Sequence changes in a minibinder against bacterial arsenate reductase

The target is bacterial arsenate reductase: MSLTVYGIPSCGTVKKARSWLEGARRPHTFADFRQTPPSAGQVKAWVAKFGARALRNTSGGSYRALGPEKETWSEAEWTAAFADDPMLIKRPVIERDGVPVIVGWNLEDAEIKARLG

The starting binder is an 83-residue miniprotein: MDEDFERAFRRVVREALEEARRAGAELAIFRRRIRSRSGDYDVILFFDFETGEVAVVLRGKGRELRENLRRLREIAEELRRER

Predicted starting complex, target first:
């Protein structure tokens, strides 16, 4: 079983998630969005799993810089936008054995454990 | 949408599709810059060759971009189907 945490290393929610995994003695790989951006296929799988709304990083400057047309974007258009600019993606995204299981970090411990196995 | 922009968009889409087909891509995403009399735009193209899904995203501001998006998507879908 392998866990991969995607995000930005300095992001508070990413730090919380990694600290939790370390404290639970759960090894993981970290993938920095800026250095190793997710592939188009990974982004499509994330959108299929969570939906575009759950993946939107609405608190970031990249999101606020988008024009009003984003309000009419389809899931496919959001997939294109996310793949083009990973800063639009909420952090962290966590994959278990290559399958996306968590986006963001605000779940109770029991739910986190259920998703991580 | 001015004819210069549409002509450039068609060329950009054809080139992107050729590149994706040459690479044997199942999914492809492209970012391209188009200059026209109406302005300069970044165009993101997304093609899913397994499902036939096409997406076009313009990066910019204003209602003009929204009104063009449907037409641009139709053009990209047409060009993808030409093979």
């Amino acid at each position: 079983m392998s866990l991969t945490v995607y995000g930005i290393p300095s992001c508070g929610t990413v730090k919380k998630a990694r600290s939790w995994l370390e404290g639970a003695r759960r090894p993981h790989t970290f993938a920095d969005f800026r250095q190793t951006p997710p592939s188009a296929g990974q982004v499509k799988a994330w959108v299929a799993k969570f939906g575009a709304r759950a993946l939107r990083n609405t608190s970031g400057g990249s999101y606020r810089a988008l024009g009003p047309e984003k309000e009419t974007w389809s899931e496919a258009e959001w997939t294109a936008a996310f793949a083009d600019d990973p800063m639009l993606i909420k952090r962290p995204v966590i994959e278990r054995d290559g399958v996306p299981v968590i986006v963001g970090w605000n779940l109770e411990d029991a739910e986190i454990k259920a998703r991580l196995g | 949408m001015d004819e210069d922009f549409e002509r450039a968009f068609r060329r950009v889409v054809r080139e992107a599709l050729e590149e994706a087909r040459r690479a044997g891509a199942e999914l492809a995403i492209f970012r391209r810059r188009i200059r026209s009399r109406s302005g300069d735009y970044d165009v993101i193209l997304f093609f899913d060759f397994e499902t036939g899904e096409v997406a076009v995203v313009l990066r910019g501001k204003g209602r003009e971009l929204r009104e063009n998006l449907r037409r641009l998507r139709e053009i990209a879908e047409e060009l993808r189907r030409e093979r």

Every structure and binding effect described here is predicted by computation, not measured.

The first mutant combines I44T, D48E, E53D and A55Y in the binder's sheet. Originally, Ile44 rests on target Ala80 and Asp84, Asp48 pairs with target Lys44, Glu53 touches target Ala76, and Ala55 lies against target Ala76 and Glu77. Predicted affinity falls sharply. No reliable bound arrangement emerges, and no single change can be blamed.

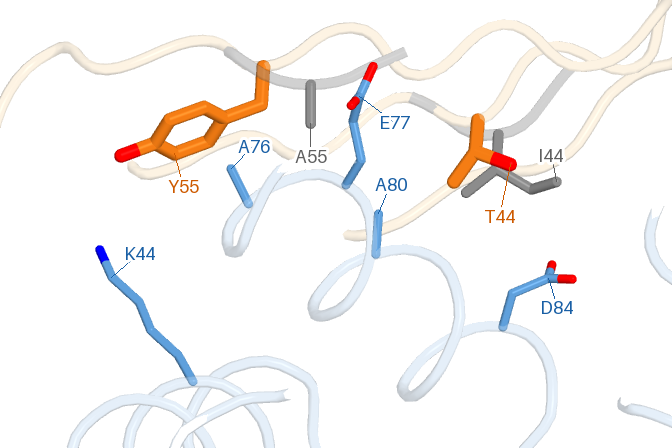
A55Y and I44T near target Lys44, Ala76, Glu77, Ala80 and Asp84, with old side chains gray, new ones orange and target residues blue. These views use one predicted model apiece and draw its polar contacts as dashes; only those that persist from model to model count as bonds in the text.

L69E replaces a leucine in the binder's second helix that grazes target Trp73. Predicted affinity is about unchanged, so the starting design remains the current lead. The glutamate hydrogen-bonds to Trp73 but sits near the like charges of target Glu69 and Glu77. Binder Leu65 gains contact with target Glu69, while binder Arg73 loses its salt bridge to Glu77. These effects may cancel.

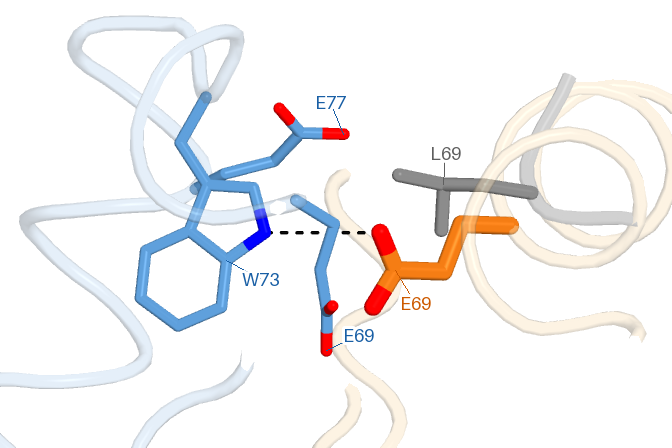
L69E with target Glu69, Trp73 and Glu77.

R31I removes a first-strand arginine that lies against target Asp84 and forms a salt bridge with it. The mutant is expected to be a much weaker binder. It cannot be placed on the target with confidence, which suggests that the charge pair is an important anchor.

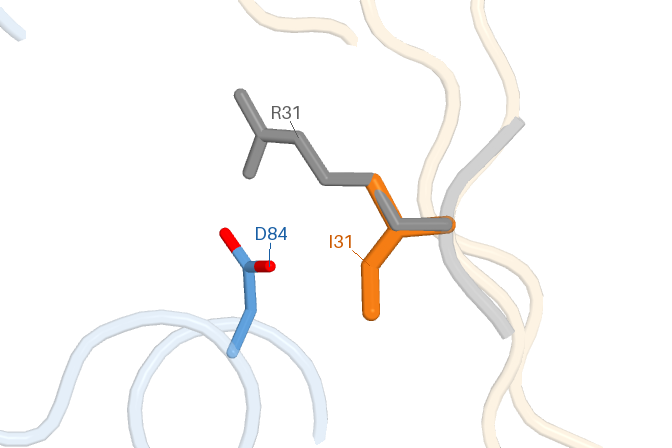
R31I with target Asp84.

I29L alters a first-strand residue that touches target Ala80, Ala83 and Asp84. The change is computed to be favorable and enters the current lead. Leucine keeps both alanine contacts but leaves Asp84, which also loses its salt bridge to binder Arg59. The contacts alone do not explain the gain, though leucine, branching farther from the backbone, may fit the alanines better.

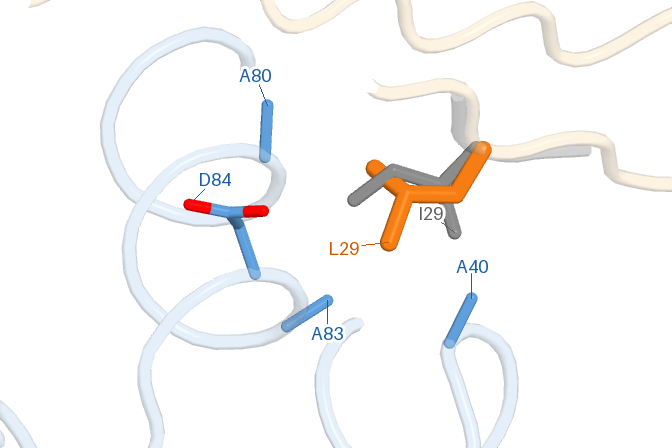
I29L with target Ala40, Ala80, Ala83 and Asp84.

The next mutant carries A55S, V56F and V57P in the third strand and R80L in the second helix. Binder Ala55 touches target Ala76 and Glu77, Val56 brushes Glu77, and Val57 meets target Trp73 and Glu77, while binder Arg80 has no lasting contact. The mutant is far inferior by the score. Ser55 keeps only Glu77, Pro57 adds target Ala80 and Ala81, and neither Phe56 nor Leu80 engages the target. Contacts shift elsewhere too, with binder Ile44 losing Ala80 and binder Leu27 gaining target Ala40. Proline, which lacks a backbone amide hydrogen, may distort the strand, but its effect is not isolated.

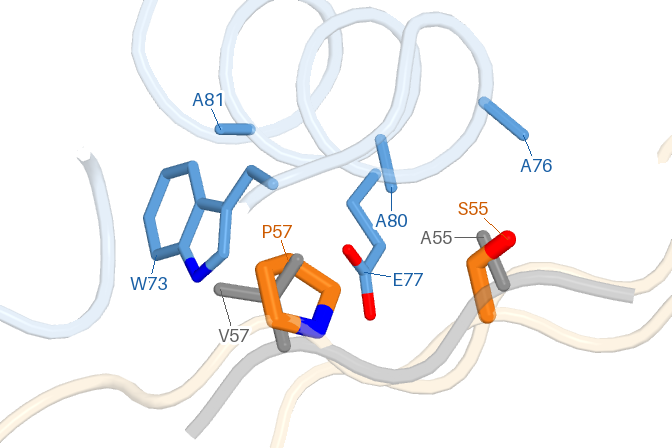
V57P and A55S with target Trp73, Ala76, Glu77, Ala80 and Ala81.

L27D, R31I, I44K and D48Y are made together. Binder Leu27 and Asp48 contact target Lys44, Arg31 pairs with target Asp84, and Ile44 covers target Ala80 and Asp84. Predicted affinity drops steeply, and no dependable complex is modelled. R31I is already damaging alone, and replacing two nonpolar contacts with charges may add to the cost.

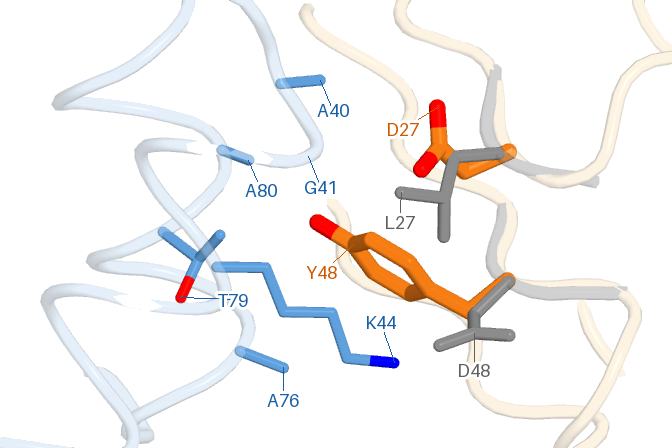
L27D and D48Y, laid onto the earlier design's pose, with target Ala40, Gly41, Lys44, Ala76, Thr79 and Ala80.

F46L shrinks a second-strand side chain that sits on target Thr79 and Ala80. Predicted affinity rises, and the change joins I29L in the current lead. Leucine retains both contacts, and binder Leu27 now reaches target Ala40. The smaller side chain probably lets the sheet settle more comfortably against the target's helices.

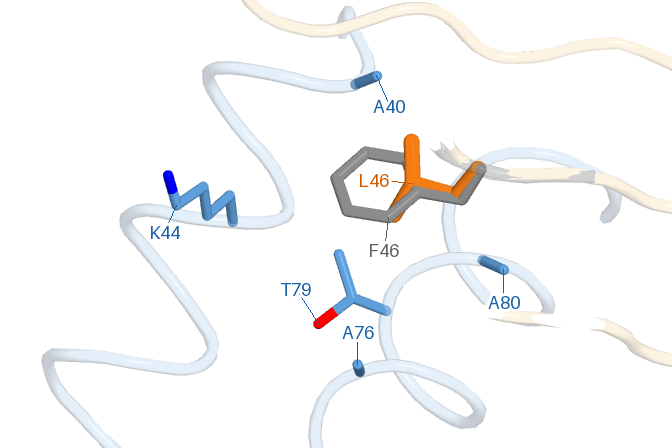
F46L with target Ala40, Lys44, Ala76, Thr79 and Ala80.

R70E reverses a charge in the binder's second helix, at a site with no persistent target contact. The change is computed to be roughly neutral and is not kept. Glutamate finds no partner on the target either, which likely explains the indifference.

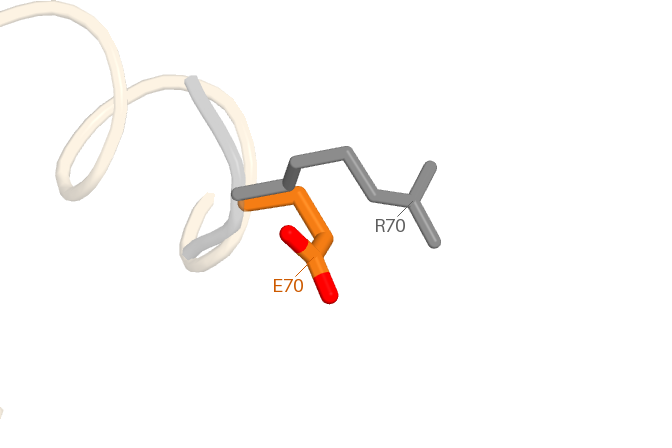
R70E, with no target residue near enough to draw.

I44T, now alone, replaces the second-strand isoleucine lying on target Ala80 and Asp84. The mutant is expected to be a weaker binder than the current lead. Threonine touches the same residues, so the loss may reflect its smaller nonpolar surface or the cost of partly burying a hydroxyl group.

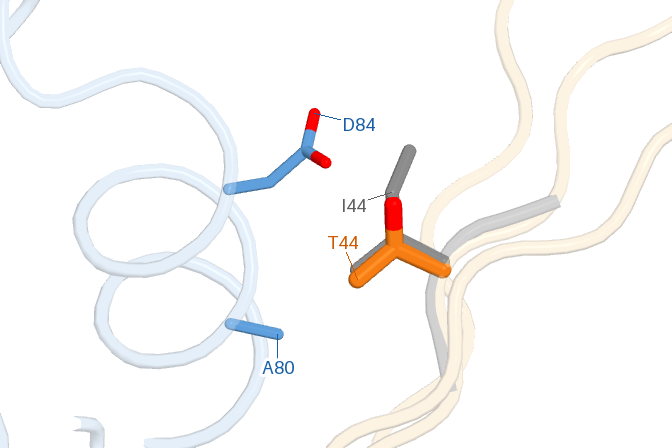
I44T with target Ala80 and Asp84.

D40E lengthens a second-strand acid that makes no regular contact with the target. Predicted affinity holds about level, and the current lead stands. The glutamate preserves the charge and also stays out of the interface.

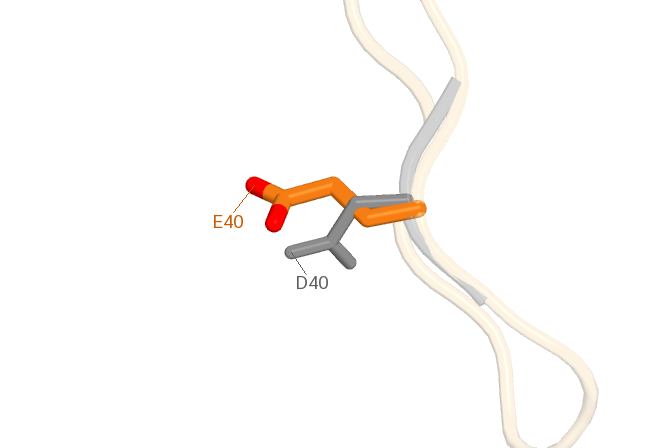
D40E, with no target residue within drawing range.

A55L enlarges the third-strand alanine facing target Ala76 and Glu77. The change is computed to be strongly unfavorable. No trustworthy binding mode remains, probably because the sheet lies too close to the target helix here to admit leucine. Crowding would also fit the earlier mutant containing A55Y, though it hardly explains the one containing A55S.

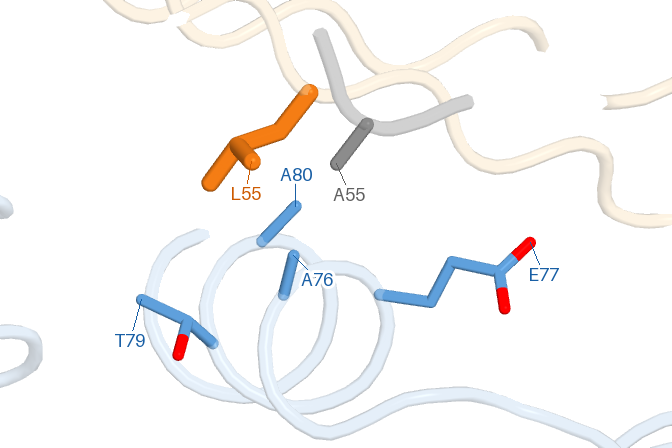
A55L with target Ala76, Glu77, Thr79 and Ala80.

L27F puts a ring in place of the first-strand leucine that touches target Ala40 and Lys44. The mutant is inferior by the score. Phenylalanine keeps both contacts and adds target Gly41, so touching more residues is no guarantee of improvement. The rigid ring may fit this helix less well.

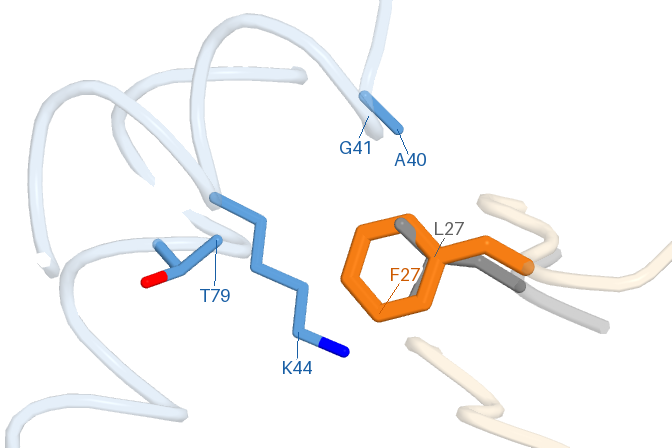
L27F with target Ala40, Gly41, Lys44 and Thr79.

Another mutant spreads A28R, L45F, V56F and V57P across three strands. Binder Ala28 and Leu45 have no stable target contact, Val56 skims target Glu77, and Val57 rests on target Trp73 and Glu77. Predicted affinity falls a long way, and the binder's placement becomes uncertain. Both mutants containing V56F and V57P fare badly, hinting at a disturbed sheet without identifying the change responsible.

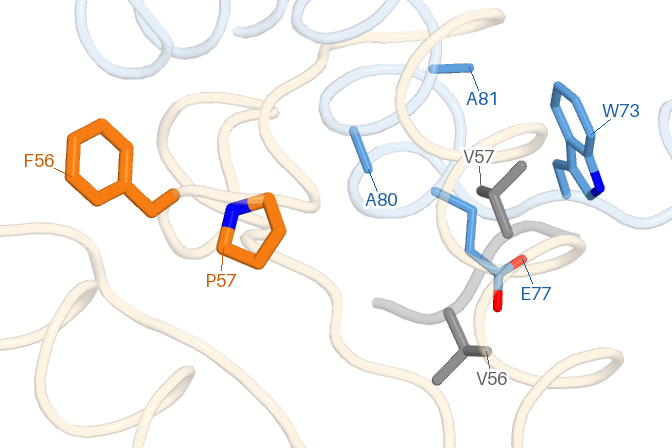
V57P and V56F, laid onto the earlier design's pose, with target Trp73, Glu77, Ala80 and Ala81.

E50N neutralizes a binder loop residue that forms a salt bridge with target Lys44. The mutant is comparable by the score and is not carried forward. Asparagine loses the contact, but binder Glu53 pairs with Lys44 instead, apparently compensating.

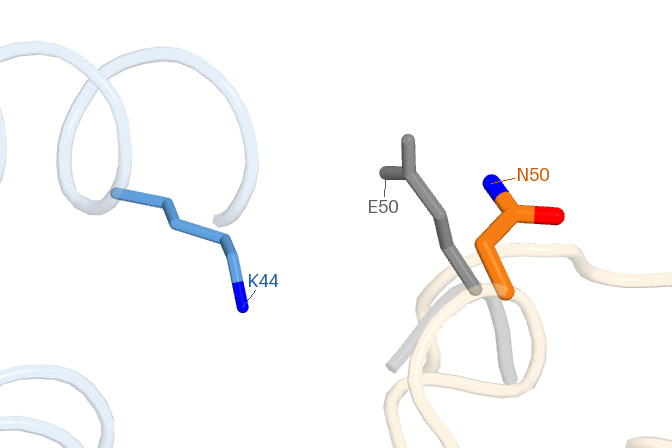
E50N with target Lys44.

V56N changes a third-strand valine that only brushes target Glu77. The mutant is expected to be a far weaker binder, and it has no well-defined position on the target. So marginal a contact does not explain the loss. Valine suits strands much better than asparagine does and may support the binder's own fold.

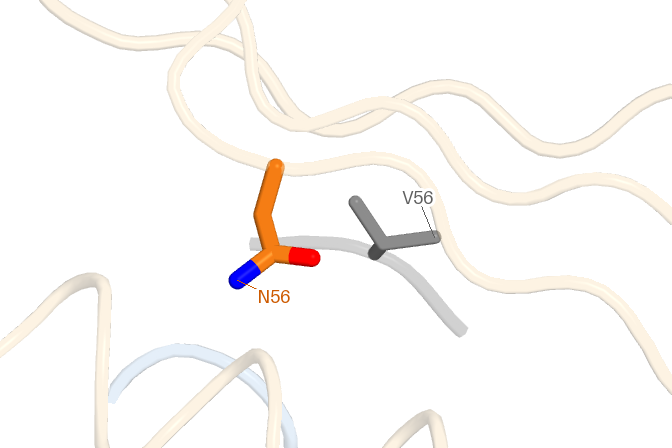
V56N, laid onto the earlier design's pose, with no target residue close enough to show.

D4E in the first helix, D40E in the second strand, and A76L and R80Y in the second helix alter binder residues that lack sustained target contacts. Predicted affinity rises, and this mutant becomes the current lead. The new side chains also stay out of the interface, but binder Arg73 gains a hydrogen bond to the backbone of target Thr72. The second helix may be steadied or shifted. D40E alone has little effect, and no individual change can be credited.

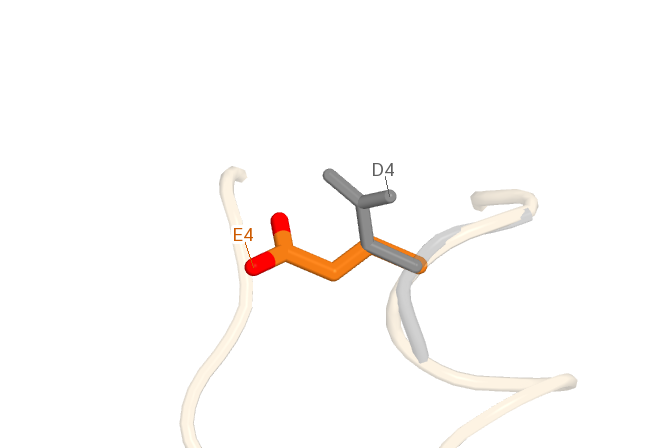
D4E, with no target residue near enough to appear.

The best design overall carries D4E, I29L, D40E, F46L, A76L and R80Y. Its interface is predicted with confidence, and it is expected to be a much stronger binder than the starting design.

Its sequence is: MDEEFERAFRRVVREALEEARRAGAELALFRRRIRSRSGEYDVILLFDFETGEVAVVLRGKGRELRENLRRLREILEELYRER

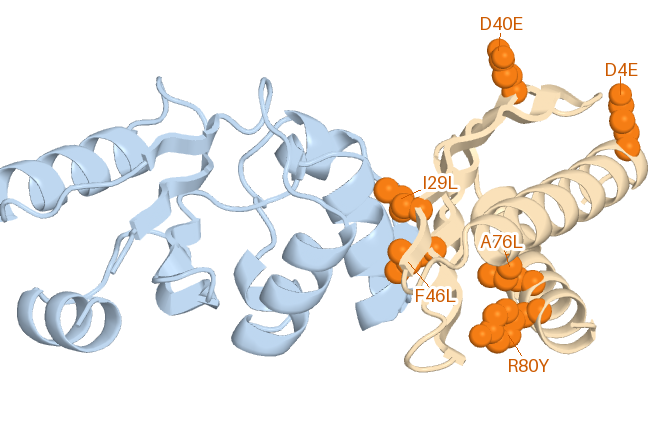
The final complex, with the target pale blue, the binder pale orange and side chains that differ from the start as orange spheres.

Against this target, the predictions favor a sheet that lays medium-sized aliphatic side chains on an alanine-rich helical surface. Around target Ala80, they prefer leucine at binder positions 29 and 46 and isoleucine over threonine at 44. Leucine also outperforms phenylalanine at binder position 27, beside target Ala40 and Lys44. The third strand does best with a small alanine at 55 and valines at 56 and 57, although position 57 is changed only in combination.

Complementary charges surround this patch. Binder Arg31 pairs with target Asp84 and is costly to replace with isoleucine. Binder Asp48 and Glu50 meet target Lys44, with Glu50 apparently dispensable. Binder Arg59 pairs with target Asp85, and binder Arg73 engages target Thr72 and Glu77. Changes outside the interface can help as well. The predictions disfavor extra bulk at binder positions 27, 46 and 55, polar replacements at 44 and 56 and, less certainly, proline in the third strand.